Reshaping a nanobody against a bacterial macro domain-containing protein

Our starting design was a nanobody that lay against a bacterial macro domain-containing protein, using all three CDR loops and part of its framework. Nothing was measured here: the structures and their effects on binding were all computed.

The target sequence: MERHTKIFVFGSNLAGRHGKGAALFARQYHGAINGKGEGFQGASYAIPTKNQKLESLPLEQIKEAANRFKAFAATHPEMLFQVTPIGCGLAGYVPVEIAPMFEGCPDNCELPDEFRKVLERQAFF

The starting nanobody: QVQLVESGGGLVQAGGSLRLSCAASGSLDDDSVMGWYRQAPGKQRELVAAIFFLRFAIYADSVKGRFTLSRDNAKNTVYLQMNSLKPEDTAVYYCNVIQDKAYWGQGTQVTVSS

Backbone model:
Amino acid sequence: MERHTKIFVFGSNLAGRHGKGAALFARQYHGAINGKGEGFQGASYAIPTKNQKLESLPLEQIKEAANRFKAFAATHPEMLFQVTPIGCGLAGYVPVEIAPMFEGCPDNCELPDEFRKVLERQAFF
Amino acid sequence: QVQLVESGGGLVQAGGSLRLSCAASGSLDDDSVMGWYRQAPGKQRELVAAIFFLRFAIYADSVKGRFTLSRDNAKNTVYLQMNSLKPEDTAVYYCNVIQDKAYWGQGTQVTVSS
């Protein structure tokens, strides 16, 4: 029985200033790299949701970053990605706006319950 | 400027329950992360549970289904309800708050006897 590497997926800013909240948590405990605003870093993965001035990114830019995350996850089946509700804190978006970006996420991604519920409802309609 | 007051640790028989509390004083942002880590003898410190955005909790695989982290937002207090305790849950449990920096409690011993 092999242990899977668990990867903490968090919302970041483009400057990689991991100075508060989930980003600081990732930097201090999951190897996030100060100055690296996107991608795999240590035992974490950054999905940018804010720009360098800590203003929310447009949803299209967040979706592009989420797509890059899904592509990365698909090529690393040995990793287990624990996804937080990125963009749904101080970035000011709600799960109905963000969760659709994770549709079709690989099997090795654990999505927040809030996102799964949105995706389940949208599959009915 | 965040101070953490932990309570609820102790000795319990296997299969029993304990409830840990951690009250944070001072001003907390809505994006602060509160949670629990533990360190067992001879092991590295590990995340037990953490709650994000006042409502989203994550858990270590070893405690899923047995432990529940909840938050009383009015009191800035988190509770770790630990059910079906096993001897391998024996550890010092540390409350943690991540805001502008990391704040740690002094730790509370949980001992689960068989």

We count residues sequentially along each chain, without antibody numbering. The binder's V33, L47, A50, F52 and I98 gathered around F25, on a target helix. In CDR2, F56 rested on the target's T84, P85 and P112, and I58 on its strand residues F8 and Q82. Around these, the binder's D29, R55, D61 and K64 formed salt bridges with the target's K20, E114, K6 and E110, respectively. Each variant was built on the best design so far, which we call the reference, and compared with it.

1. Variant F56Y/I58M/I98L/A102D gave a predicted gain in affinity. Y56 kept the old ring's contacts, M58 held target F8 but left Q82, and L98 held target L24 and F25 but left Y29. In CDR3, where A102 had only grazed the helix, D102 hydrogen-bonded to target Y29, as did framework Y37. Polar partners may suit that tyrosine's hydroxyl, though no single replacement can take the credit. All four were carried forward.

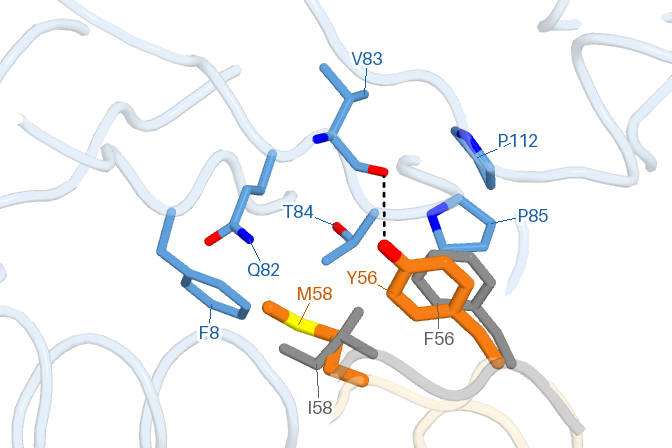
F56Y/I58M near target F8, Q82, T84, P85 and P112, with old side chains gray, new ones orange and target residues blue. Dashes in these pictures mark polar contacts in a single prediction; the text counts only contacts that most of the models share.

2. For D31E/F52Y, the computed change in binding was a large decrease. D31 in CDR1 had touched target K20 and L90, and F52 had sat among target F8, A22 and F25. The variant could not be placed reliably, so we can only suspect that a hydroxyl suited that nonpolar patch poorly.

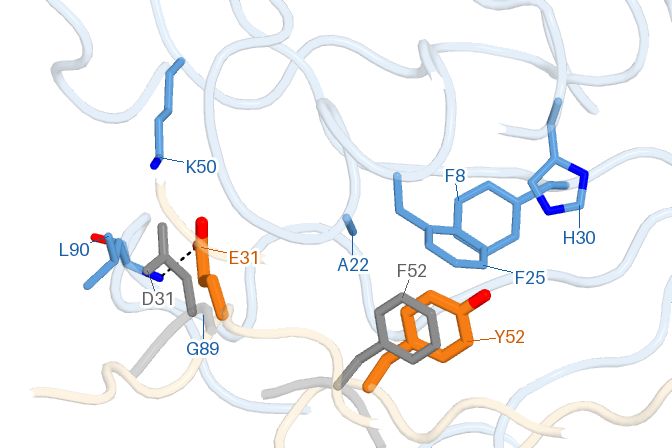
D31E/F52Y beside target F8, A22, F25 and L90.

3. Per the model, D29E/L98P probably impaired recognition of the target. E29 preserved the salt bridge to target K20, and P98 still met the helix, but the nanobody shifted. F52 slid from target F25 toward T84 and P85, while R55 lost its salt bridge to target E114. Proline's constrained backbone may have prompted the move.

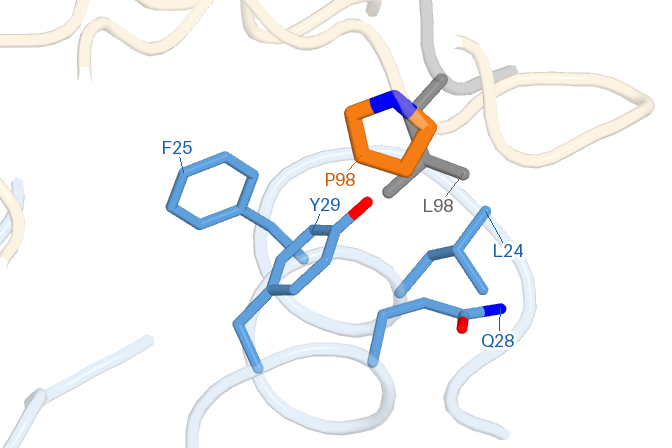
L98P against target L24, F25, Q28 and Y29.

4. Variant F52I/R55T/M58I/Q99G showed a large predicted loss in affinity. F52 and M58 had shared target F8, R55 had engaged target C88 and E114, and Q99 had made only glancing contact. No dependable arrangement emerged, so the contacts cannot tell us which replacement mattered.

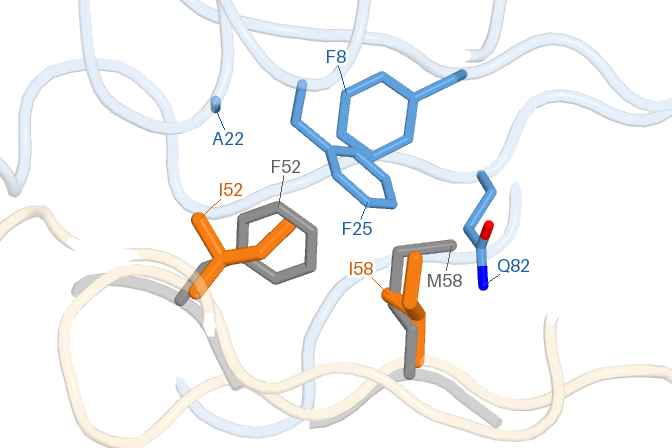
F52I/M58I near target F8, A22, F25 and Q82.

5. With D29E/Y56G, modelled binding fell sharply. D29 had paired with target K20, and Y56 had covered target T84, P85 and P112. The new complex was too uncertain to read, but aromatic rings stack well on prolines, and glycine presumably left that surface bare.

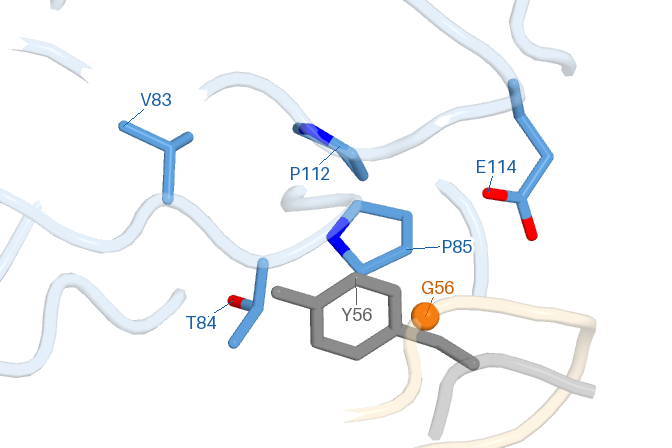
Y56G beside target T84, P85 and P112.

6. The model suggested that D31L/F53V/R55Y/L98K severely impaired recognition. Previously, D31 had touched target K20 and L90, F53 target P85 and G89, and R55 target C88 and E114. No convincing placement was found. Removing a salt bridge, and putting a charge where L98 had met the target's hydrophobic L24 and F25, could both have contributed.

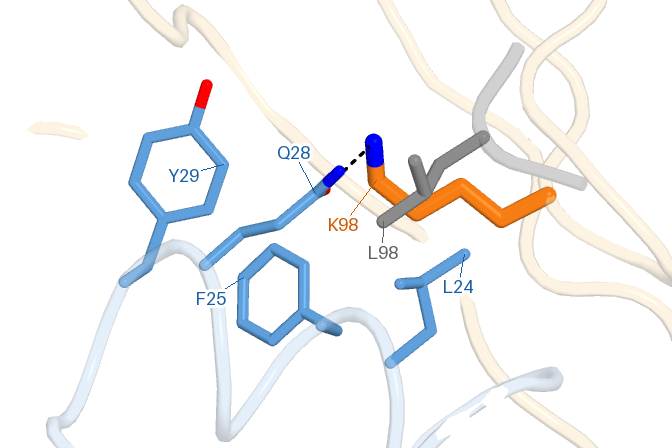
L98K near target L24, F25, Q28 and Y29.

7. Variant F52I/F53T brought a predicted gain in affinity. I52 kept target A22 and F25 but gave up F8, and T53 only brushed the target where F53 had rested on its P85 and G89. Meanwhile L98 reached target Y29. Perhaps a slimmer CDR2 let the binder settle against the helix, although the local contacts alone do not explain the gain. Both replacements entered the reference.

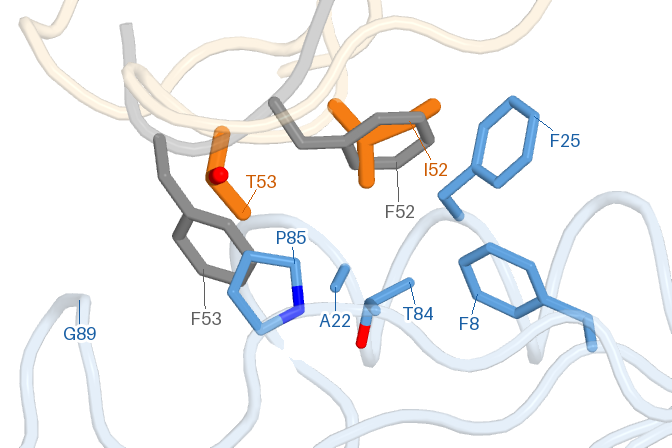
F52I/F53T among target F8, A22, F25, P85 and G89.

8. For T53I/Y56F, computed binding decreased. I53 restored packing on target P85 and G89, and F56 covered the same surface as the tyrosine. However, R55 lost its salt bridge to target E114, which the extra hydrophobic contact apparently did not make up for.

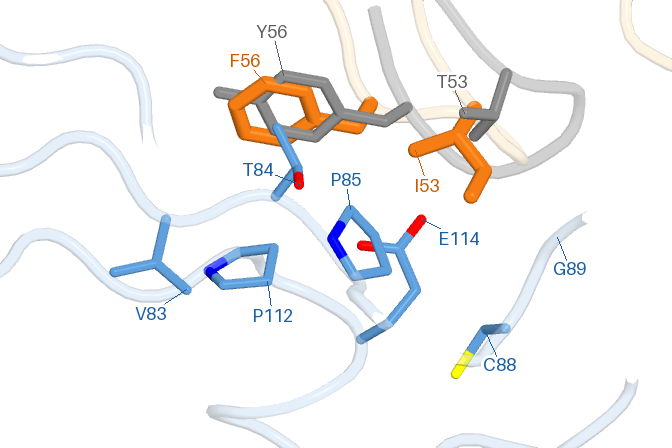
T53I/Y56F beside target T84, P85, G89, P112 and E114.

9. Per the model, D31P/I52V probably weakened recognition greatly. P31 traded target K20 for L90, taking an acidic group away from the lysine. V52 added contact with target F8 and a backbone hydrogen bond to target A22, while V33 came off target F25. These mixed changes do not readily explain so large a drop.

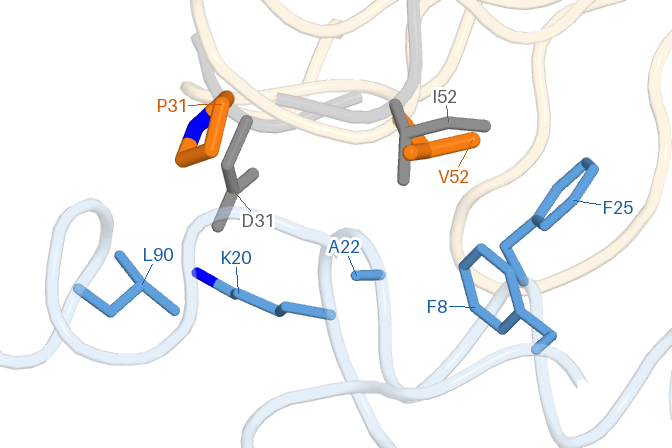
D31P/I52V near target F8, K20, A22, F25 and L90.

10. Variant T53I/L98F produced a large predicted loss in affinity. I53 again reached target P85 and G89, and R55 again parted from target E114, hinting that the isoleucine disturbed that pairing. F98 stayed on the helix but lost target Y29, so its rigid ring may have fitted less well than leucine.

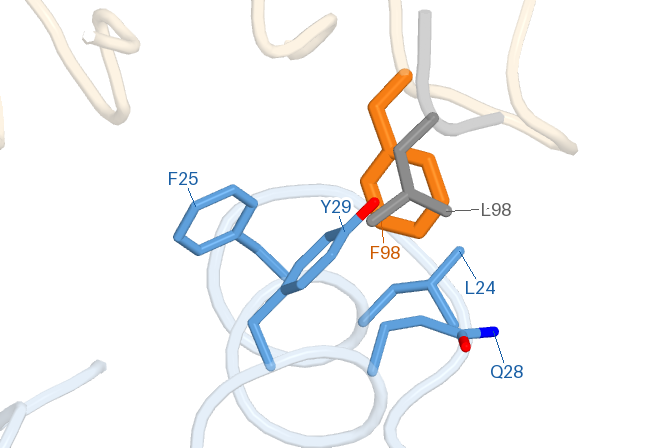
L98F against target L24, F25, Q28 and Y29.

11. The expected change in binding for Y56R/D102K was a steep decrease. Y56 had lain over the target's prolines, and D102 had hydrogen-bonded to target Q28 and Y29. There was no trustworthy structure to inspect, but arginine lacks the aromatic ring and lysine cannot accept hydrogen bonds as aspartate does, so either could have been costly.

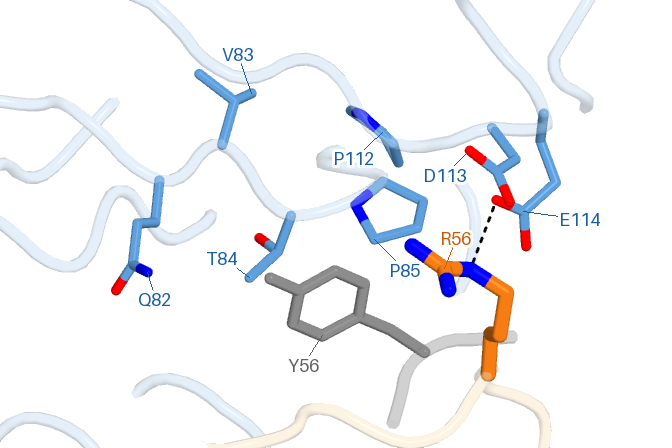
Y56R beside target T84, P85, P112 and E114.

12. According to the model, I52L/L98I likely harmed recognition a great deal. L52 left target A22 and F25 for F8 and T84, and I98 lost target Q28. The salt bridge from R55 to target E114 also broke, though D29 gained one with target K20. Both replacements preserved side-chain size, which points to the importance of shape.

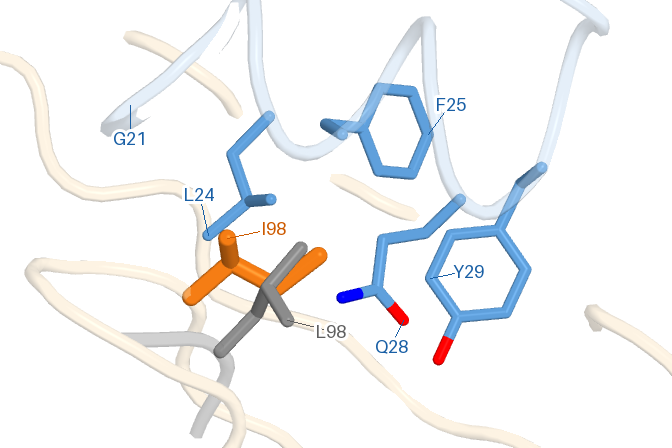
L98I near target G21, L24, F25, Q28 and Y29.

13. Variant M58A/L98W came out with much lower predicted affinity. M58 had spanned target F8 and F25, and L98 had nestled among target L24, F25, Q28 and Y29. The binder's position became uncertain. Alanine was plausibly too short for the first site, or tryptophan too bulky for the second.

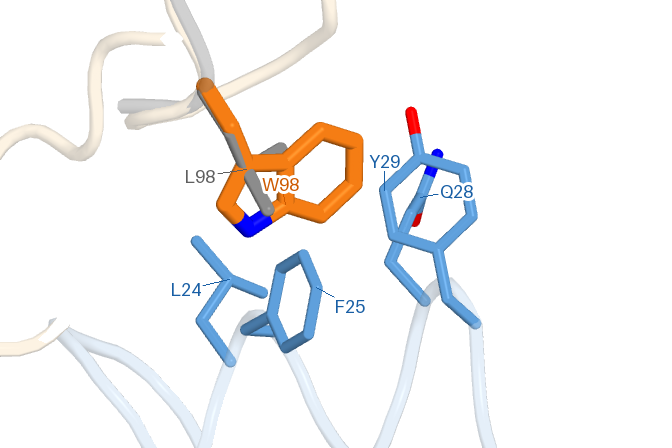
L98W laid onto the earlier design's pose, with target L24, F25, Q28 and Y29.

14. With R55M/Y56H/M58L/Q99F, modelled binding decreased. H56 and L58 kept their predecessors' contacts, and F99, like the glutamine, only skimmed the surface. M55, however, found no lasting partner where R55 had engaged target C88, P95 and E114. That loss may have mattered, as may the broken hydrogen bond from D102 to target Q28.

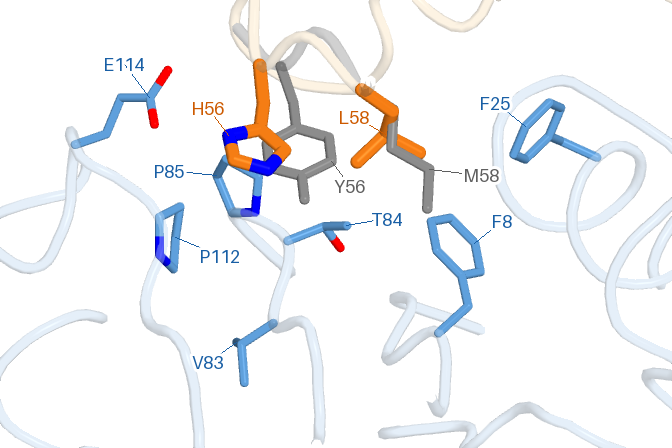
Y56H/M58L beside target F8, F25, T84, P85 and P112.

15. Per the model, R55I/Y56F/L98V/K101E probably left recognition far poorer. I55 touched target P85 and E114 but could not pair with the charge, and the shorter V98 lost target Q28 and Y29. F56 kept the ring contacts, while position 101, previously free, just grazed target L24. The changes at 55 and 98 seem the likelier causes.

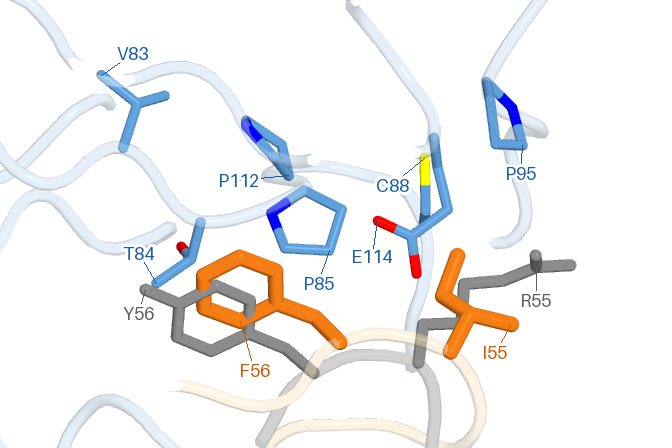
R55I/Y56F near target P85, C88, P95, P112 and E114.

16. Variant L54A/R55T yielded a predicted gain in affinity. Position 54 made no stable contact before or after. T55 exchanged arginine's packing and salt bridge for a hydrogen bond to target E114, suggesting that a short polar partner was enough. R55T had also appeared in the much poorer fourth variant, so its accompanying replacements evidently mattered. Both L54A and R55T were kept.

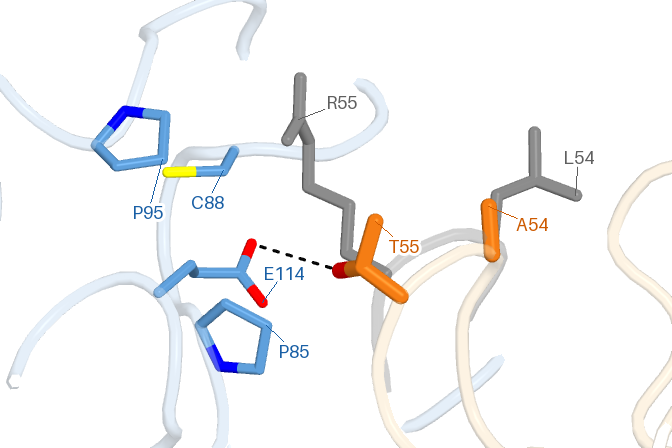
L54A/R55T beside target P85, C88, P95 and E114.

That reference was the best design overall, carrying F52I/F53T/L54A/R55T/F56Y/I58M/I98L/A102D. Its predicted binding was far better than that of the starting design, with moderate confidence in the modelled interface.

The final nanobody: QVQLVESGGGLVQAGGSLRLSCAASGSLDDDSVMGWYRQAPGKQRELVAAIITATYAMYADSVKGRFTLSRDNAKNTVYLQMNSLKPEDTAVYYCNVLQDKDYWGQGTQVTVSS

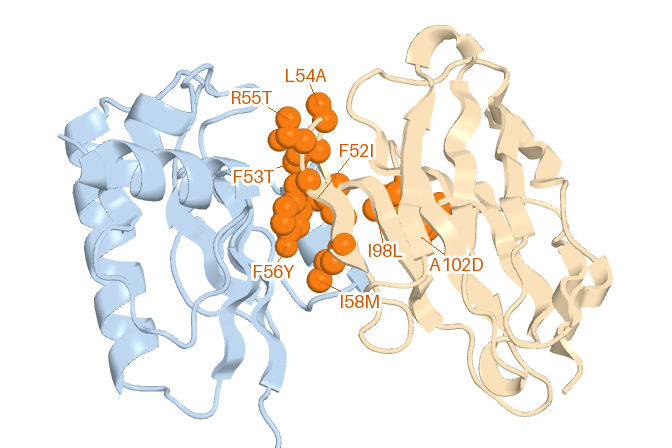
The whole final complex, with the target pale blue, the binder pale orange and side chains that differ from the start as orange spheres.

So what does this target want? Because replacements always came in groups, each preference is an inference. The predictions favored medium-sized hydrophobic side chains around target F25, supplied by the binder's V33, I52, M58 and L98, with small residues at binder positions 53 and 54. They favored an aromatic ring at 56 over target P85 and P112. Around that core they favored polar partners: D102 for target Q28 and Y29, T55 for target E114, D31 beside target K20, and the unchanged D61 for target K6.

They disfavored designs that removed the ring at 56, made 55 hydrophobic, put isoleucine at 53 or reversed the charge at 102. Every variant that replaced L98 fell behind, as did those that swapped I52 for valine or leucine, so even conservative replacements facing the target helix deserve caution.